# A nanobody against a tryptophan-bearing loop of a myelin-associated glycoprotein-like protein

A tryptophan sits in a loop of the target, directly before a proline and close to a strand that carries an arginine. This is the site on a myelin-associated glycoprotein-like protein from Pseudocrenilabrinae where the nanobody is modelled to bind. Nothing here has been assayed: all structures and effects on binding are computed predictions.

Target sequence: MSFVTVQSVNIMTGIMLLSLLFIPKPSTACPEYSDLFITAPTEMEALSGSCLQIPCSFSAAGPVKFDIRRAVFGVWIKNHSNVNKFPNNEISNSSGTVNIYPMKITGNLKEKNCTTLFSNLTTTYTNTYYFRIMNWPFRATAACDPLKIKIK

Starting nanobody: QVQLVESGGGLVQAGGSLRLSCAASERTISDYDMGWFRQAPGKEREFVAAIWGFTGNTDYADSVKGRFTISRDNNKNTISLQMNSLKPEDTAVYYCAAVYSYDNSRNVEDNLHWGQGTQVTVSS

Here is the predicted structure of the unmutated complex.
Amino acid sequence: MSFVTVQSVNIMTGIMLLSLLFIPKPSTACPEYSDLFITAPTEMEALSGSCLQIPCSFSAAGPVKFDIRRAVFGVWIKNHSNVNKFPNNEISNSSGTVNIYPMKITGNLKEKNCTTLFSNLTTTYTNTYYFRIMNWPFRATAACDPLKIKIK
Amino acid sequence: QVQLVESGGGLVQAGGSLRLSCAASERTISDYDMGWFRQAPGKEREFVAAIWGFTGNTDYADSVKGRFTISRDNNKNTISLQMNSLKPEDTAVYYCAAVYSYDNSRNVEDNLHWGQGTQVTVSS
């Protein structure tokens, strides 16, 4: 308890300090801009052995347009948002080709609904998560919108 | 960065088949999501098919589903479009395109690369 307080006051990283000051926009630690943003809780807690429903919607922007006439795939990424550098951080996708973690997107991605059911929780799933859309040639990771999940 | 060259176009009778190929150079295709667009005279480019680099998932425009098959050969550094049961309305210039799979870049134009195109003409 006291250790956390001392660190918070004096040596907090810019990210933690900014996130403690106010709700809202992604901190200065995220990329200067992003082609994808999600609206979801920023932090969630759940008990081991239970399920967690993550309400989620997204908005897409940028010069390559999101187009529902093409296939839309959703991807959950753990820990760090750059899947190029860390390809094993992709832990679930809506096509079903990756299902390392039991995160199933239940929302209709063509309606920009990324609501997800995270099942069979264990404490090893405590992590930070990022959402990514693939809608070739559109693709983007919502690197400014981390979701922190704690399983206890 | 990636350079794309299409081949395999030509003239074919309705009901026939063609196989288009897109050879990549300067970069390997394993990290790229790739696909095909086409453009008929006086019309906008329209999506035909795509294949994702890491997952291998595919997507097709409704107008070509069941007739066209996209595939990737990492050894030859190519993608292909097998076009069966061709119709006169498939007549167009076919363009190969590529984008880096996992880049969240703001300059998508620098990352979206086009080939020169190959003509497909389907006669009745």

Numbering runs sequentially along each chain and follows no antibody scheme. At the start, the binder's D33, F37, F47, A50, W52, A97 and V99 surround the target's W136. In CDR3, V99 and Y100 meet target R139, L112 rests on target P137, and R106 lies against target Y33. Every mutation is in the binder and is made on the best design so far.

## CDR3 and the target's R139 strand

The first mutant combines Y to F at position 100, D to L at 103 and L to I at 112. The backbone of Y100 hydrogen bonds to target R139, D103 has no steady partner, and L112 touches target P137. Were the binder to take on these mutations, the predicted result would be a loss of binding. No reliable pose emerges, so the cause cannot be traced to any one change.

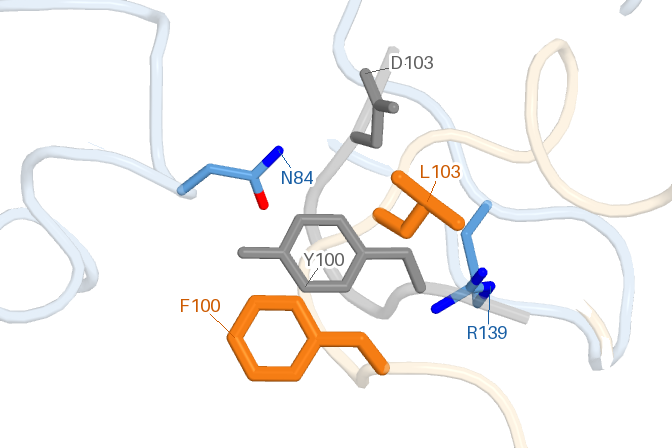
Y to F at 100 and D to L at 103 near target N84 and R139, with old side chains gray, new ones orange and target residues blue. Only one of the repeated predictions is pictured each time, with dashes for its possible hydrogen bonds; some don't hold up in repeat predictions, and the text doesn't count them.

The next carries G to S at position 35, R to L at 106 and V to I at 108. G35 grazes target W136, R106 lies against target Y33, and V108 brushes target P63 and V64. Versus the starting design, this mutant is probably a much weaker binder. Its placement is uncertain. A serine may crowd the tryptophan where glycine leaves room, though the other mutations could be responsible.

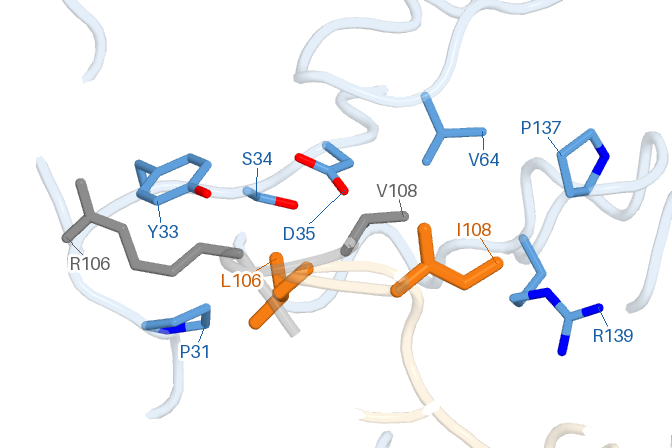
R to L at 106 and V to I at 108 near target Y33, D35 and V64.

S to Q at position 101 replaces a serine that only skims target R139. In the predictions, this mutant outperforms the starting design. Q101 lightly touches both R132 and R139 of the target, while binder F37 gains contact with P137 and binder W52 loses contact with W136. The longer polar side chain may suit this arginine-rich surface, although such faint contacts explain little. Q101 is carried forward.

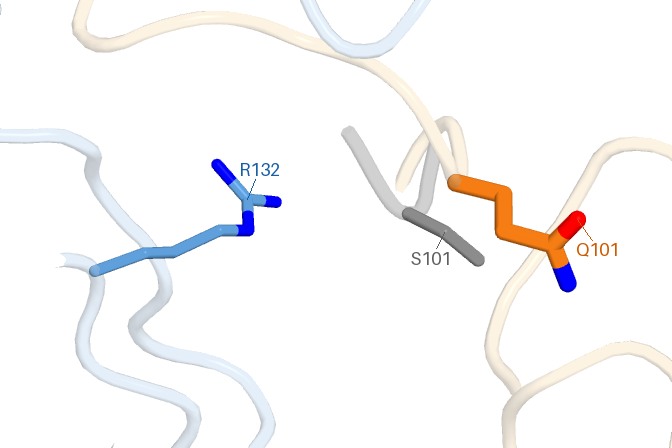
S to Q at 101 beside target R132.

D to R at position 110 reverses the charge of a residue with no steady target contact. With this mutation, the expected result is weaker binding than the best design so far. Yet R110 lies against target Y33 and P63 and forms a salt bridge with target D35, and binder W52 and V99 gain contact with W136. These contacts do not explain the loss, a reminder that a new salt bridge need not improve a design.

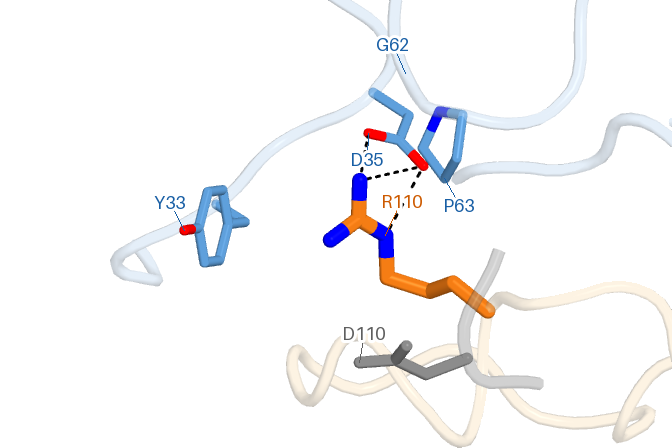
D to R at 110 near target Y33, D35 and P63, with the old binder laid onto the new pose.

V to K at position 108 comes with E to W at 109. Neither original residue holds a steady contact in the current design. Versus the best design so far, the mutant is probably far weaker. It has no dependable pose. Removing an acid while adding a base and a bulky ring may disturb the shape of CDR3.

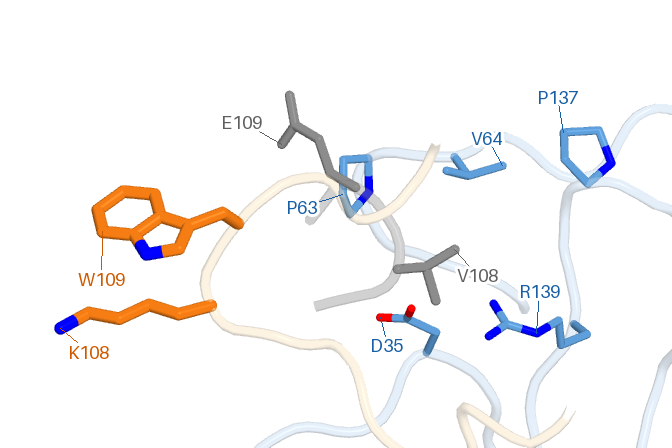
V to K at 108 and E to W at 109 near target P63 and V64, overlaid on the earlier pose.

## The W136 pocket and the A71 backbone

One mutant joins G to Q at position 35, V to I at 99 and Y to D at 100. G35 sits at the edge of target W136, V99 rests on target R139, and Y100 bonds to that arginine through its backbone. This set is predicted to underperform the best design so far by a wide margin. No convincing complex forms. Larger side chains at 35 and 99 could crowd the pocket, but neither is tested alone.

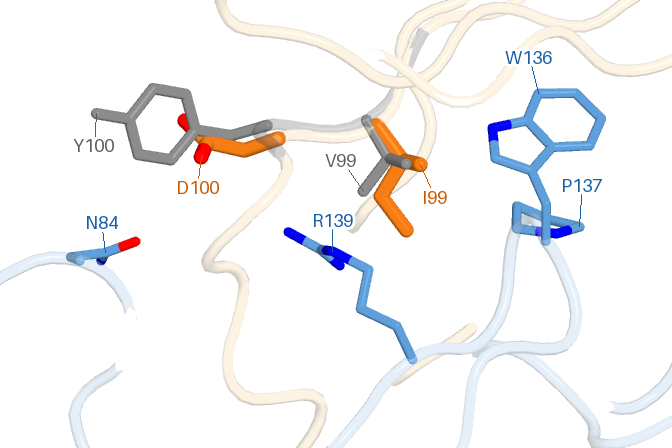
V to I at 99 and Y to D at 100 near target W136, P137 and R139, overlaid on the earlier pose.

Three aspartates change together in D to I at position 33, D to A at 59 and D to L at 103. D33 makes a backbone hydrogen bond with target W136, D59 touches target A71 and hydrogen bonds to its backbone, and D103 grazes target N84 and R132. Were the binder to adopt all three, the modelled result would be a large loss of binding. The pose is unresolved. Stripping polar, acidic groups from a face that meets several arginines is a plausible cause.

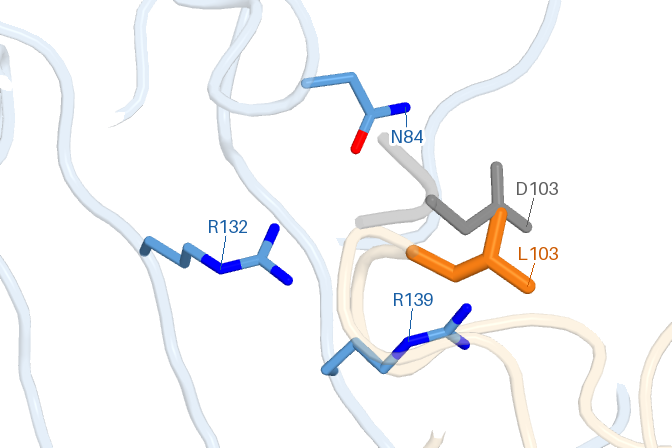
D to L at 103 near target N84, R132 and R139, overlaid on the earlier pose.

G to Y at position 35 is paired with D to Q at 59, altering the glycine beside target W136 and the aspartate bonded to target A71. Versus the best design so far, this is probably a much weaker binder. It finds no settled position. Either a ring crowding the pocket or a disrupted backbone bond could account for that.

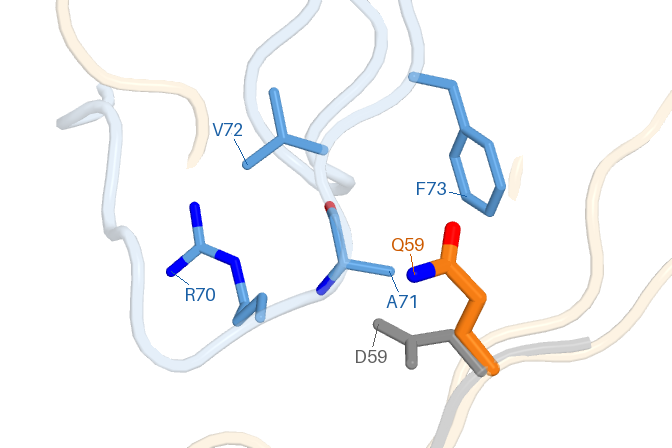
D to Q at 59 near target R70, A71 and F73, overlaid on the earlier pose.

D to Q at position 59 is then made alone, changing only the partner of target A71. It is predicted to fall far short of the best design so far. Again the pose is unreliable, so this mutation is enough to account for the previous result without the tyrosine. Glutamine can hydrogen bond, but it is longer and neutral. The likely need is a short carboxylate that reaches the A71 backbone, next to the positive R70.

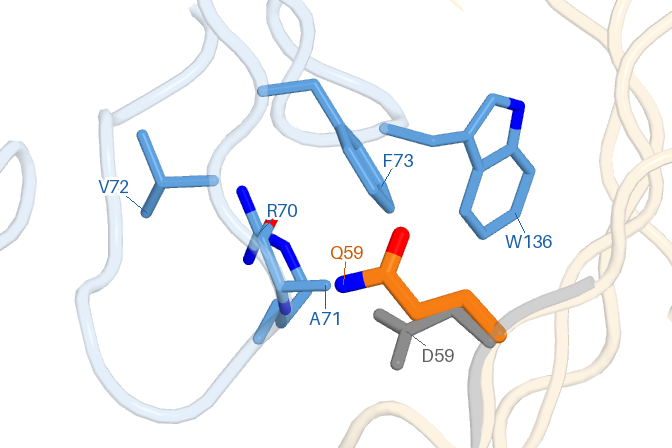
D to Q at 59 with target R70, A71, F73 and W136, overlaid on the earlier pose.

Another mutant brings N to W at position 57, D to A at 59 and N to F at 111. N57 brushes target T97, D59 holds target A71, and N111 has no steady partner. With these mutations, the computed result is a steep loss of binding. No trustworthy pose is found. Alanine cannot make the aspartate's hydrogen bond, which fits the other changes at 59, though the added rings may contribute.

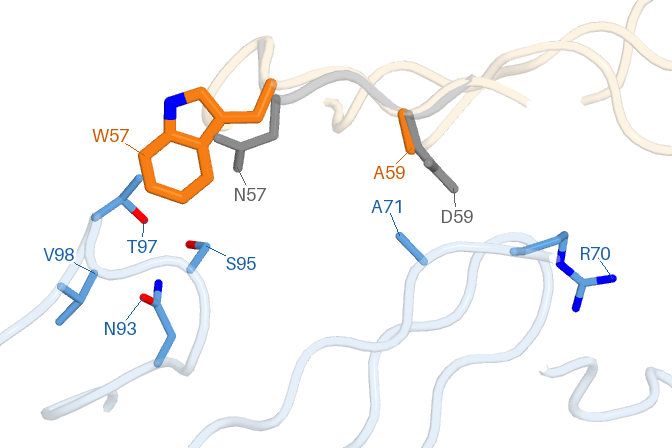
N to W at 57 and D to A at 59 near target A71, S95 and T97, overlaid on the earlier pose.

## CDR3 and the rim of the site

Y to S at position 102 accompanies N to D at 104. Y102 lies against target N84 and shares a backbone hydrogen bond with it, while N104 just reaches target T141. Versus the best design so far, the pair probably binds far more weakly. The pose shifts, S102 loses steady contact, and binder F37 leaves target P137. D104 touches target N82 and makes backbone hydrogen bonds with R132 and T141, which suggests that the missing tyrosine ring is the costlier change.

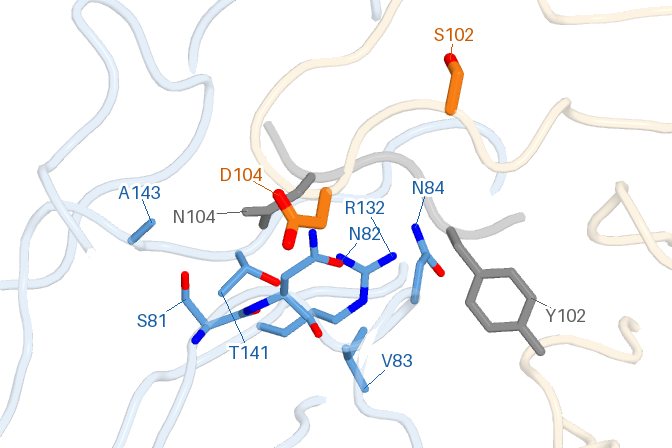
Y to S at 102 and N to D at 104 near target N82, N84, R132 and T141.

E to Y at position 109 alters a glutamate that has no steady hold on the target. The mutant is predicted to trail the best design so far by a long way. Y109 settles on target P63 and V64, but the binder moves. Its D33 loses the bond to W136, its W52 leaves F73, and its D59 loses the bond to A71. The ring seems to gain a peripheral contact at the expense of central ones, which may also apply to the earlier tryptophan here.

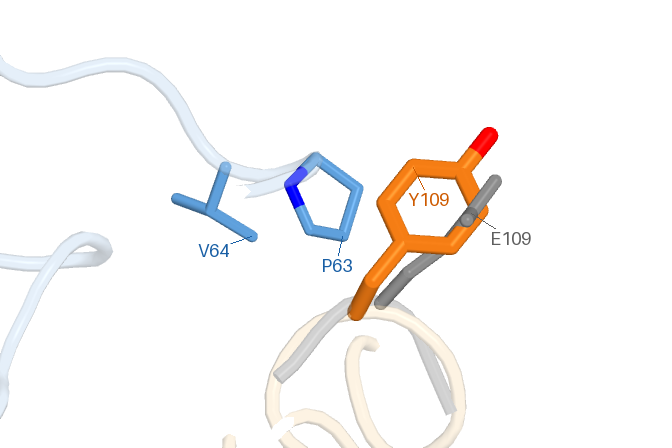
E to Y at 109 beside target P63 and V64.

The next set is G to S at position 53, Y to K at 100 and N to D at 104. G53 has no steady partner, Y100 bonds to target R139 through its backbone, and N104 grazes target T141. Were the binder to take these on, the predicted result would be improved binding. S53 stays out of steady contact, K100 keeps the backbone bond, and D104 hydrogen bonds to target N82. Binder W52, T55 and D59 gain contact with target W136, T97 and R70 respectively, while L112 leaves P137. No single mutation can be credited, but D104 is evidently tolerated here, adding to the suspicion about S102. All three are carried forward.

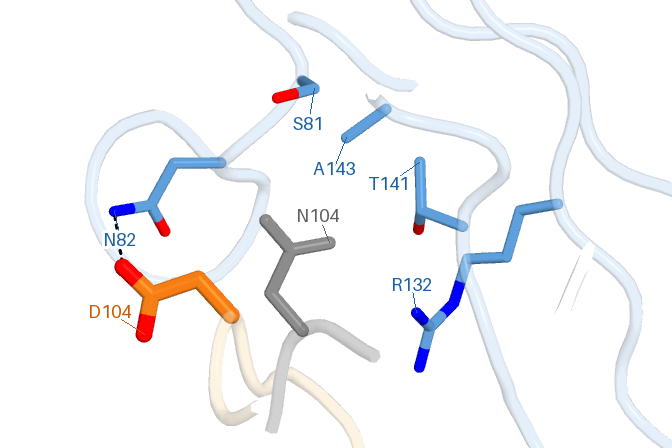
N to D at 104 near target N82, R132 and T141.

R to Y at position 106 replaces the arginine lying against target Y33. Versus the best design so far, this is probably about an equally good binder. Y106 rests on target P31 instead, apparently trading one edge contact for another. R106 stays.

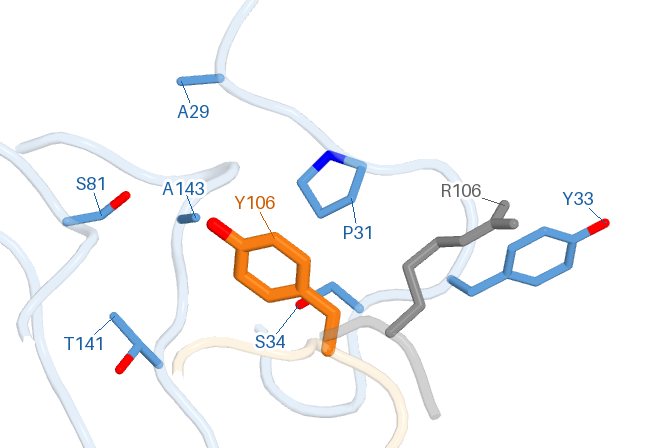
R to Y at 106 near target P31 and Y33.

## CDR2 and the surface around W136

T to N at position 55 joins V to I at 99 and Y to L at 102. On the target, T55 touches T97, V99 touches P137 and R139, and Y102 covers V83 and N84. The set is predicted to underperform the best design so far heavily. In a shifted pose, N55 hydrogen bonds to target E90, I99 meets W136 and R139, and L102 has no steady contact. Binder D33 and E44 gain salt bridges to target R139 and R69, but D33 loses its bond to W136, A50 leaves W136, and F37 leaves P137. A crowded pocket, the lost ring at 102, or both may be responsible.

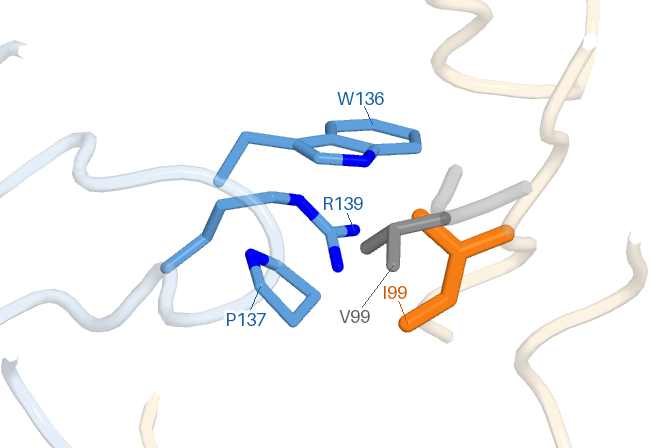
V to I at 99 near target W136, P137 and R139.

W to F at position 52 comes with N to G at 57. W52 lies against target F73 and W136, and N57 skims target F73 and S95. With both mutations, the expected result is stronger binding than the best design so far. F52 keeps both aromatic partners, and G57 has no steady contact. A smaller ring may fit more easily, or glycine may relax the CDR2 turn; the two effects are not separated. Both mutations are kept.

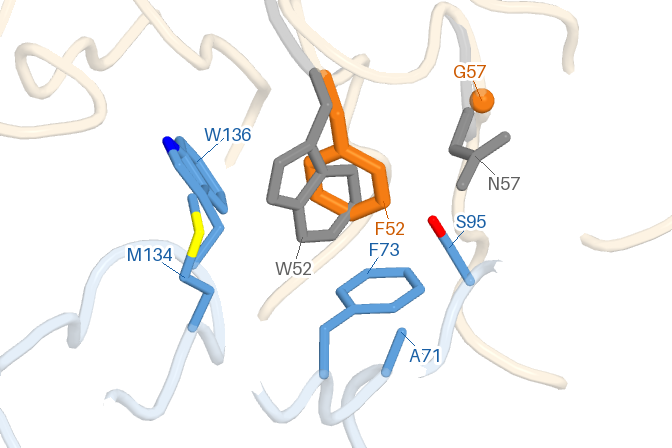
W to F at 52 and N to G at 57 near target F73, S95 and W136.

## What the target wants

That last mutant is the best design overall, with a confidently modelled interface and predicted binding far better than at the start. It carries F52, S53, G57, K100, Q101 and D104.

Final nanobody: QVQLVESGGGLVQAGGSLRLSCAASERTISDYDMGWFRQAPGKEREFVAAIFSFTGGTDYADSVKGRFTISRDNNKNTISLQMNSLKPEDTAVYYCAAVKQYDDSRNVEDNLHWGQGTQVTVSS

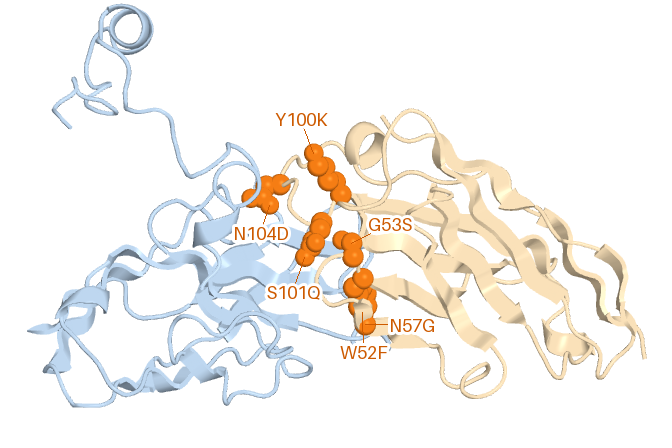
The final complex, with the target pale blue, the binder pale orange and side chains that differ from the start as orange spheres.

The predictions favor a close-fitting, largely hydrophobic pocket for target W136, built from binder F37, F47, A50, F52, A97 and V99, with D33 supplying a backbone hydrogen bond. An aromatic ring at 52 also reaches target F73, and binder F54 and T55 extend the contact to V98 and T97. Keeping G35 and V99 is prudent, although larger residues there appear only alongside other mutations. The clearest single preference is aspartate at 59, bonded to the backbone of target A71.

Along CDR3, the predictions favor polar residues and a tyrosine at 102. Binder K100 and D103 make backbone hydrogen bonds with target R139, and Q101 makes one with R132. D104 forms a salt bridge with R132 and a hydrogen bond with T141, while Y102 covers V83 and N84 and bonds to E90. Position 106 accepts tyrosine as well as the arginine that meets target Y33 and D35.

The changes to avoid are replacing D59, putting a bulky ring at 109 or arginine at 110, and probably removing the ring at 102 or putting leucine at 103. New contacts at the rim are not predicted to pay when they loosen the hold on target W136 and A71.